# Side-chain substitutions in a minibinder against a DUF7793 domain-containing protein

The target was a DUF7793 domain-containing protein from Flavobacteriaceae.

Target sequence: MVSIENNYAFYKLDGRILYIRYHIGIVITLNAAVKIVADRIRLQDGVSYPALCDIRGVREVHKPARDYLALEGSVLLKAVAFIVENPMSEVLSMFYLKTTKPPVPTQSFQNQRDAERFLTDFL

Starting minibinder: PTALENSKNLLVEFQSVYDNFSEMKKVVDFLKELVKEPIEFVQFGKPAFLQIIYETETGQLDKGELKEFVYVMVPYLKIRIGRLKAAQ

Here is the predicted structure of the unmutated complex.
Amino acid sequence: MVSIENNYAFYKLDGRILYIRYHIGIVITLNAAVKIVADRIRLQDGVSYPALCDIRGVREVHKPARDYLALEGSVLLKAVAFIVENPMSEVLSMFYLKTTKPPVPTQSFQNQRDAERFLTDFL
Amino acid sequence: PTALENSKNLLVEFQSVYDNFSEMKKVVDFLKELVKEPIEFVQFGKPAFLQIIYETETGQLDKGELKEFVYVMVPYLKIRIGRLKAAQ
């Protein structure tokens, strides 16, 4: 098990699933998104994983950042599961997924168990 | 008004905005008035609505993307209404 942390997120890799938890209250600008992806790729060391992304702490994601995360941010990912916390986050995730069209299987969940279940199909 | 009544009223409003979608400015004006409503669901989602307004007014969202946002609110509110009815 390997883990790193930067100003935006905590990352943990258990050999099967890449876990990312965003810090509470962050605003993800394009510059933040670039750093988030760069540190993730460095941790993965050339190996692709399904990712569980806990975005419950995220306050805002700027449009250039969410476009970057959906496309360039899919490098070395087999699938993505987001954890969202409230009804409005469900609406926003539906909107983001329909307008950014990430190239890997991507879905939102309200709890970690369901998110992990989804990701097991992509191990 | 109850959370159920508010959600039913919101569904009617968003359905109308979607069905009569003509100009981005009309949708932005609708969202600007919406965020003033003292409805818990709306106030909880206020940062999201303000972001959509900002991105539309600065040219970052186009007409099709804004219409898509209005569209996704409709099925979500239908689901929310169903959940609220089951909780009664």

All structures and outcomes below were computed rather than measured, and real binding may differ.

(1) Following Q51I, the binder was predicted to bind about as strongly as before. In binder helix 3, Q51 had rested against target E60 and hydrogen-bonded to the backbone of V61. Isoleucine kept only the E60 contact, and binder Y76 lost its hydrogen bond to the target P87 backbone. Neither bond appeared essential, and the starting sequence remained the working design.

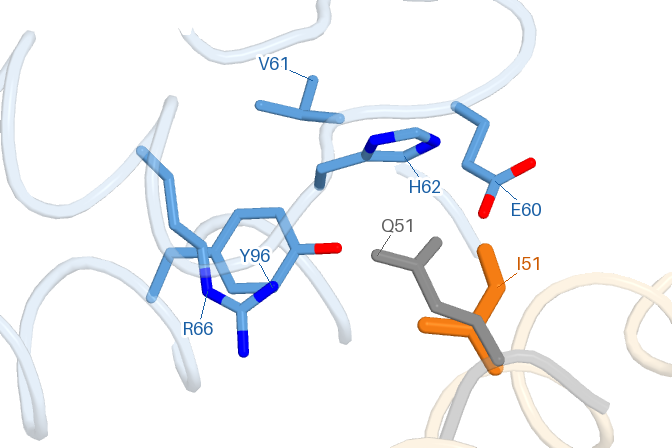
Q51I beside target E60, V61 and H62, with the old side chain gray, the new one orange and target residues blue. The close-ups each come from a single predicted structure, whose polar contacts are dashed; some don't hold up in repeat predictions, and the text doesn't count them.

(2) Weaker binding was computed for E65H. In binder helix 4, E65 had formed a salt bridge with target K63, whereas the histidine candidate could not be placed reliably on the target. A shorter, mostly neutral side chain was probably a poor partner for the lysine, and E65 was retained.

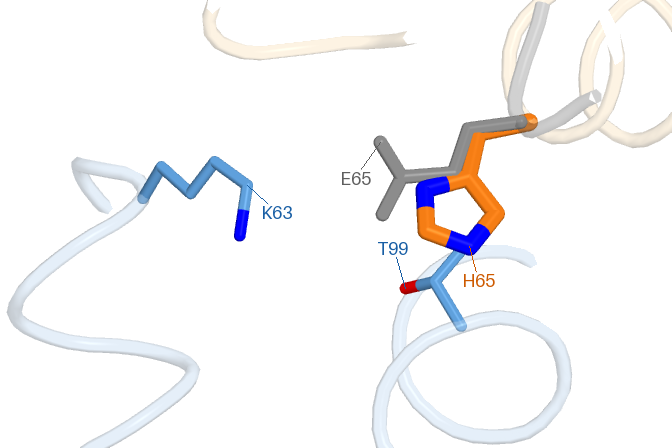
E65H with target K63 and T99.

(3) Carrying Y76Q, the binder was expected to bind much like the working design. Glutamine preserved this helix 4 position's contacts with target E90 and V91 but gave up the packing and backbone hydrogen bond with P87. The aromatic ring thus seemed dispensable, although without a gain the substitution was not adopted.

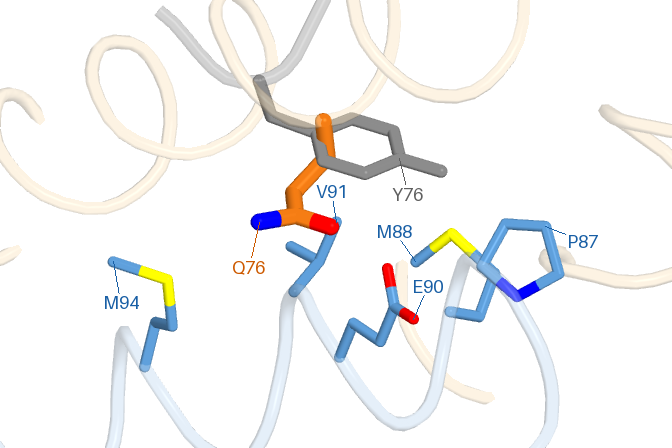
Y76Q near target P87, E90 and V91.

(4) Following F69R, predicted binding weakened. The phenylalanine in binder helix 4 had lain against target F95, and no dependable complex was obtained with arginine. Placing a charge in this aromatic contact was probably unfavorable, so F69 stayed.

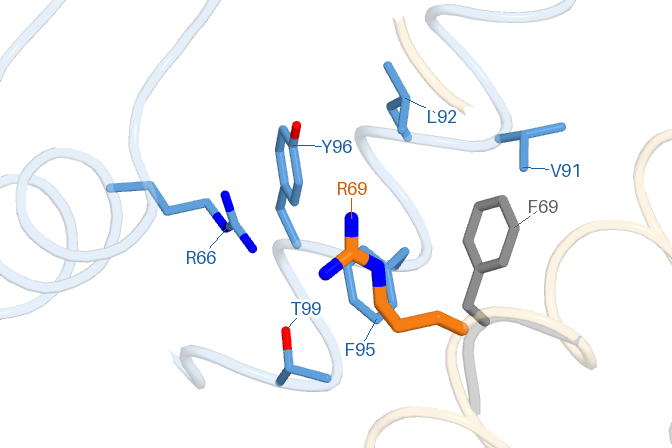
F69R laid onto the earlier design's pose, near target L92, F95 and Y96.

(5) Computed binding was essentially unaltered by F41Y. In binder helix 3, F41 had touched target M88, but tyrosine found no stable partner. Binder F44 also lost contact with target N86, and binder R83 lost its salt bridge to target E90. These losses carried no evident penalty, and the working design was left as it was.

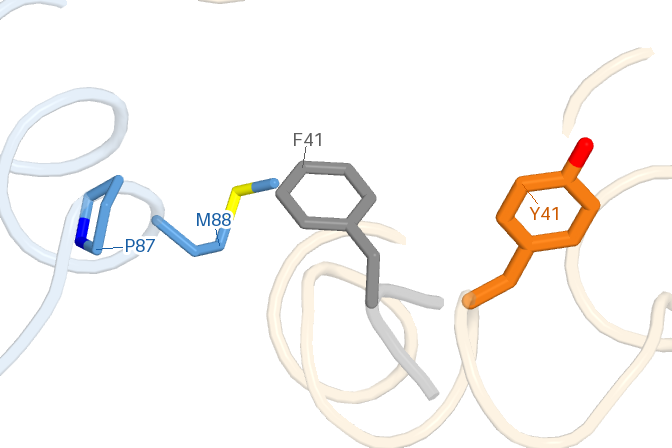
F41Y beside target P87 and M88.

(6) With E68D, the binder was predicted to bind better, and this candidate became the working design. Like glutamate, the shorter aspartate in helix 4 lay against target K98 and T99 and formed a salt bridge with K98. Elsewhere, binder F44 and A48 gained contact with target M88 and binder R83 with target Q110, while binder Y76 lost its hydrogen bond to target P87. The shorter acid may have let the helices settle more favorably while preserving the charge pair.

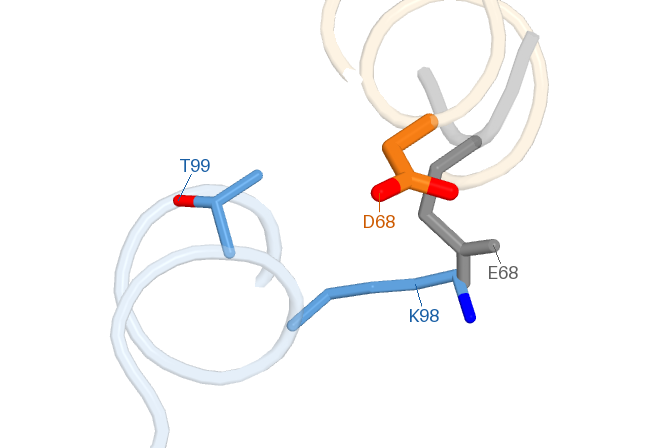
E68D with target K98 and T99.

(7) Following R83M, the binder was expected to bind more weakly than the working design, which now carried D68. In helix 4, R83 had paired with target E90 and touched Q110; with methionine, the binding arrangement was uncertain. A nonpolar side chain may have suited these polar neighbors poorly, and arginine was kept.

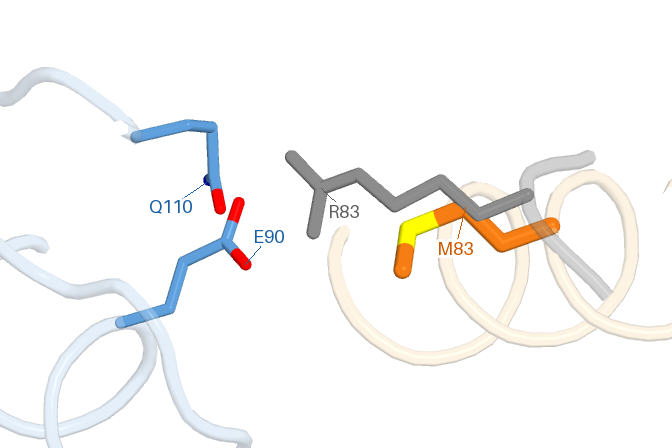
R83M near target E90 and Q110.

(8) The computation gave weaker binding for D68L. Aspartate had contacted target K98 and T99, but the leucine candidate had no reliable placement and was set aside. Since both acids had paired with K98, the result suggested that this position benefited from negative charge.

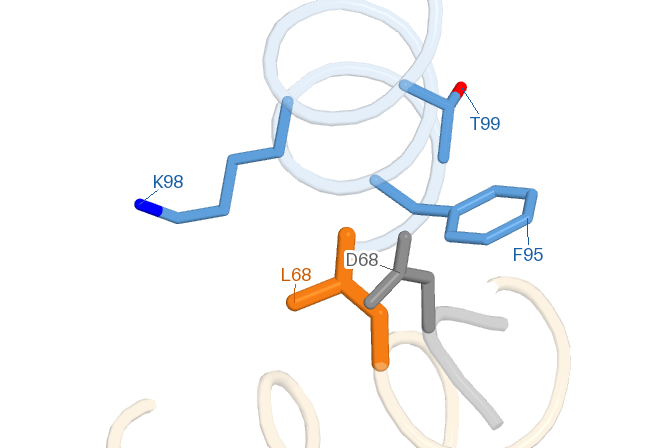
D68L beside target K98 and T99.

(9) Carrying M73F, the binder was modelled as binding worse than the working design. M73, in helix 4, had rested on target V91, and no trustworthy complex emerged with phenylalanine. The rigid ring may not have fitted a space that accommodated flexible methionine, which was retained.

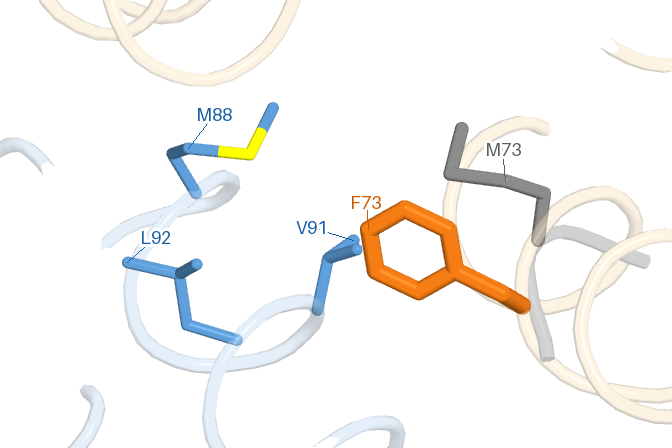
M73F laid onto the earlier design's pose, with target M88, V91 and L92.

(10) After F41L, predicted binding was about as strong as before. In the working design, F41 touched target P87 and M88, whereas leucine reached only P87. Together with the tyrosine result, this suggested a tolerant position, and the substitution was not carried forward.

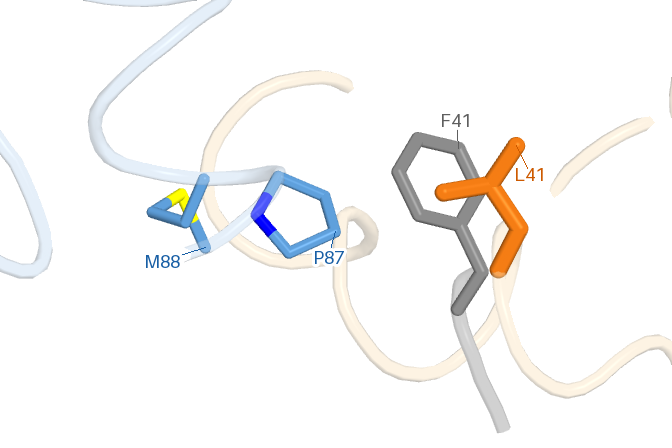
F41L with target P87 and M88.

(11) Weaker binding was computed for E65D. Aspartate conserved the charge that had paired with target K63, yet the candidate could not be positioned with confidence. Given that histidine had also fared worse, the salt bridge probably required both the charge and the reach of glutamate, which stayed in place.

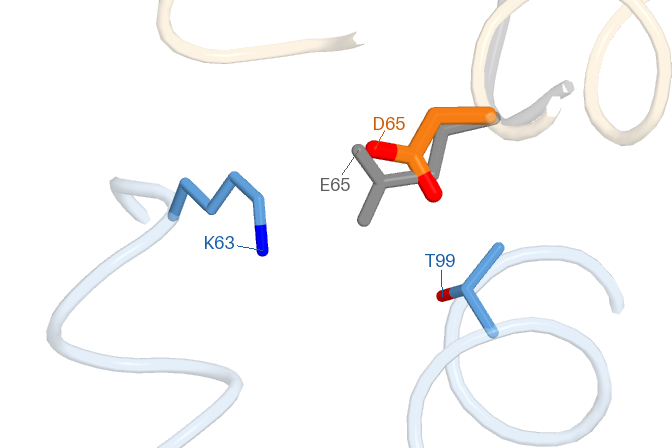
E65D near target K63 and T99.

(12) Carrying P75Q, the binder was predicted to bind far better, and it became the working design. Proline had packed against target M94, which glutamine only grazed, so the contacts did not explain the gain. Proline lacks the backbone amide hydrogen used in helical hydrogen bonding, and its replacement may have relieved strain within binder helix 4.

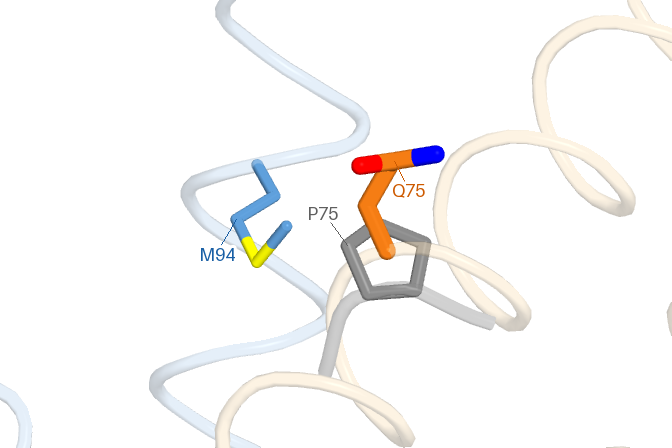
P75Q beside target M94.

(13) Following Q51R, the binder was expected to bind more strongly. Arginine exchanged glutamine's hydrogen bond to the target V61 backbone for a salt bridge with E60, along with packing and a hydrogen bond to H62. Binder E55 also gained contact with target K63, while binder F44 left target P87. A long, positive side chain apparently exploited this polar loop as isoleucine had not, and R51 was carried forward.

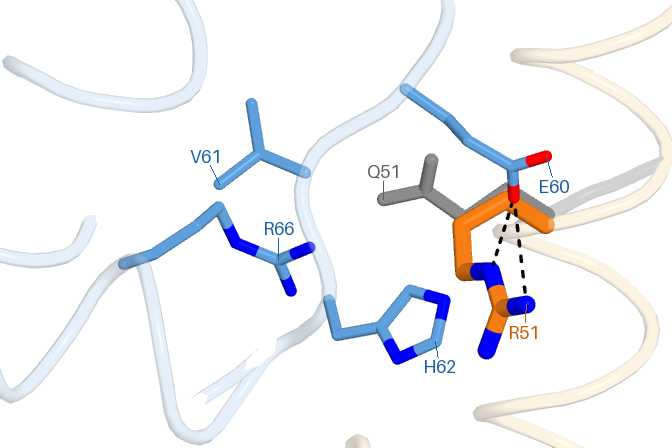
Q51R with target E60, V61 and H62.

(14) Tighter binding was computed for G45L. Glycine in binder helix 3 had scarcely reached target M88, whereas leucine lay against P87, M88 and V91. Binder P47 and A48 also gained contact with target M88, although binder F41 lost it. Leucine probably covered an underused hydrophobic patch and may also have steadied the helix; it joined the working design.

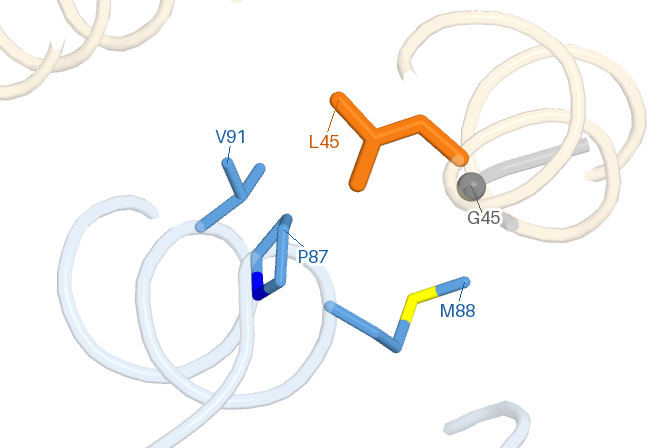
G45L near target P87, M88 and V91.

(15) With R83H, the binder was predicted to bind like the working design, which was kept. The salt bridge to target E90 disappeared, and histidine made no lasting contact. Loss of that bridge alone was therefore unlikely to explain the methionine result; polarity may have mattered more, although the two substitutions were made in different backgrounds.

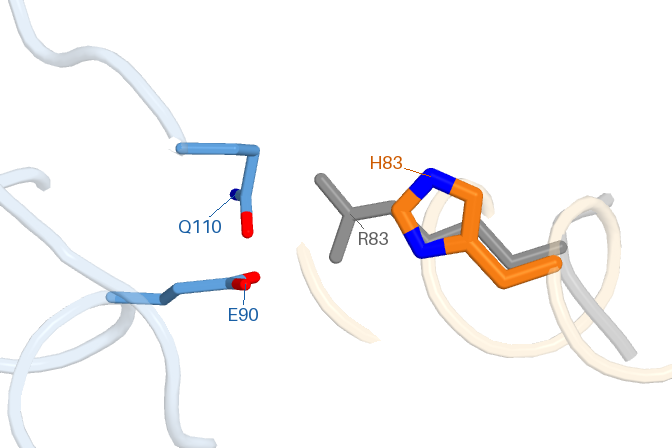
R83H with target E90 and Q110.

(16) Following E55Y, predicted binding was far weaker. In binder helix 3, E55 had formed a salt bridge with target R66, rested against K63 and hydrogen-bonded to its backbone. Tyrosine merely brushed target E60 and H62. Binder R51 also lost its hold on target H62 while gaining packing against E60, and binder P47 parted from target R59. The bulky, neutral ring apparently disrupted a connected polar network, and E55 was retained.

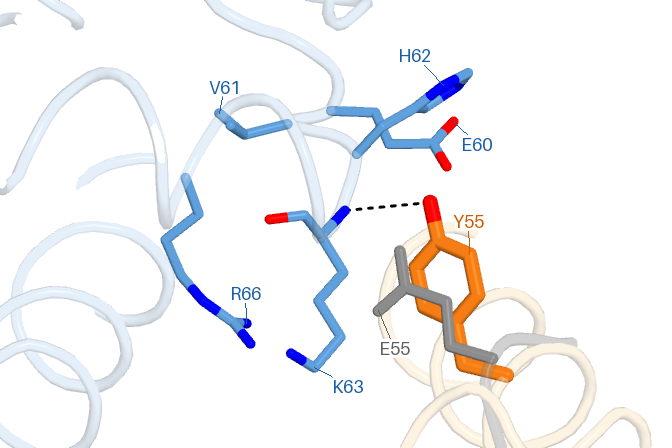
E55Y among target E60, H62, K63 and R66.

The best design overall was candidate 14, which combined G45L, Q51R, E68D and P75Q. It was predicted to bind far better than the starting design, with a confidently modelled interface.

Final minibinder: PTALENSKNLLVEFQSVYDNFSEMKKVVDFLKELVKEPIEFVQFLKPAFLRIIYETETGQLDKGELKDFVYVMVQYLKIRIGRLKAAQ

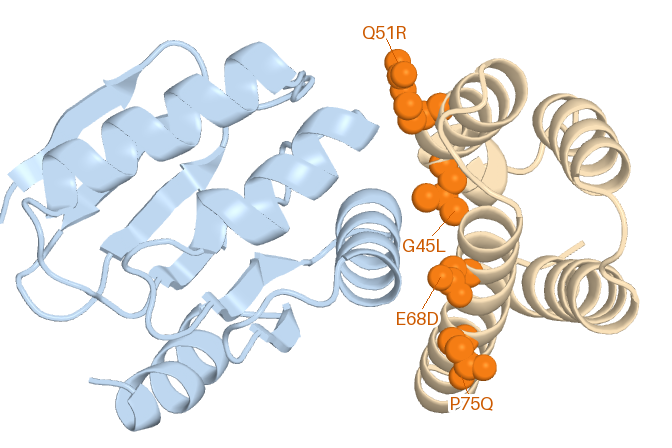
The final complex, with the target pale blue, the binder pale orange and side chains that differ from the start as orange spheres.

Taken together, the predictions favored a binder that covered the target's hydrophobic surface at P87, M88, V91, M94 and F95 and complemented the charges around it. On the binder, this meant leucine at position 45 against target P87, M88 and V91, phenylalanine at 69 against target F95, and flexible methionine at 73 against target V91. Binder I52 and V72 also lay on this surface but were not varied. Among the polar positions, the predictions preferred arginine at 51 for target E60 and H62, glutamate at 55 for target K63 and R66, and glutamate at 65 for target K63. The shorter aspartate was preferred at 68, beside target K98 and T99, although its salt bridge was absent from the final model.

Binder positions 41 and 76 tolerated the replacements tried, and 83 accepted histidine but not methionine. The predictions argued against proline at 75, glycine at 45, arginine at 69, an aromatic ring at 73, a shortened acid at 65, and loss of the acid at 65, 68 or, above all, 55.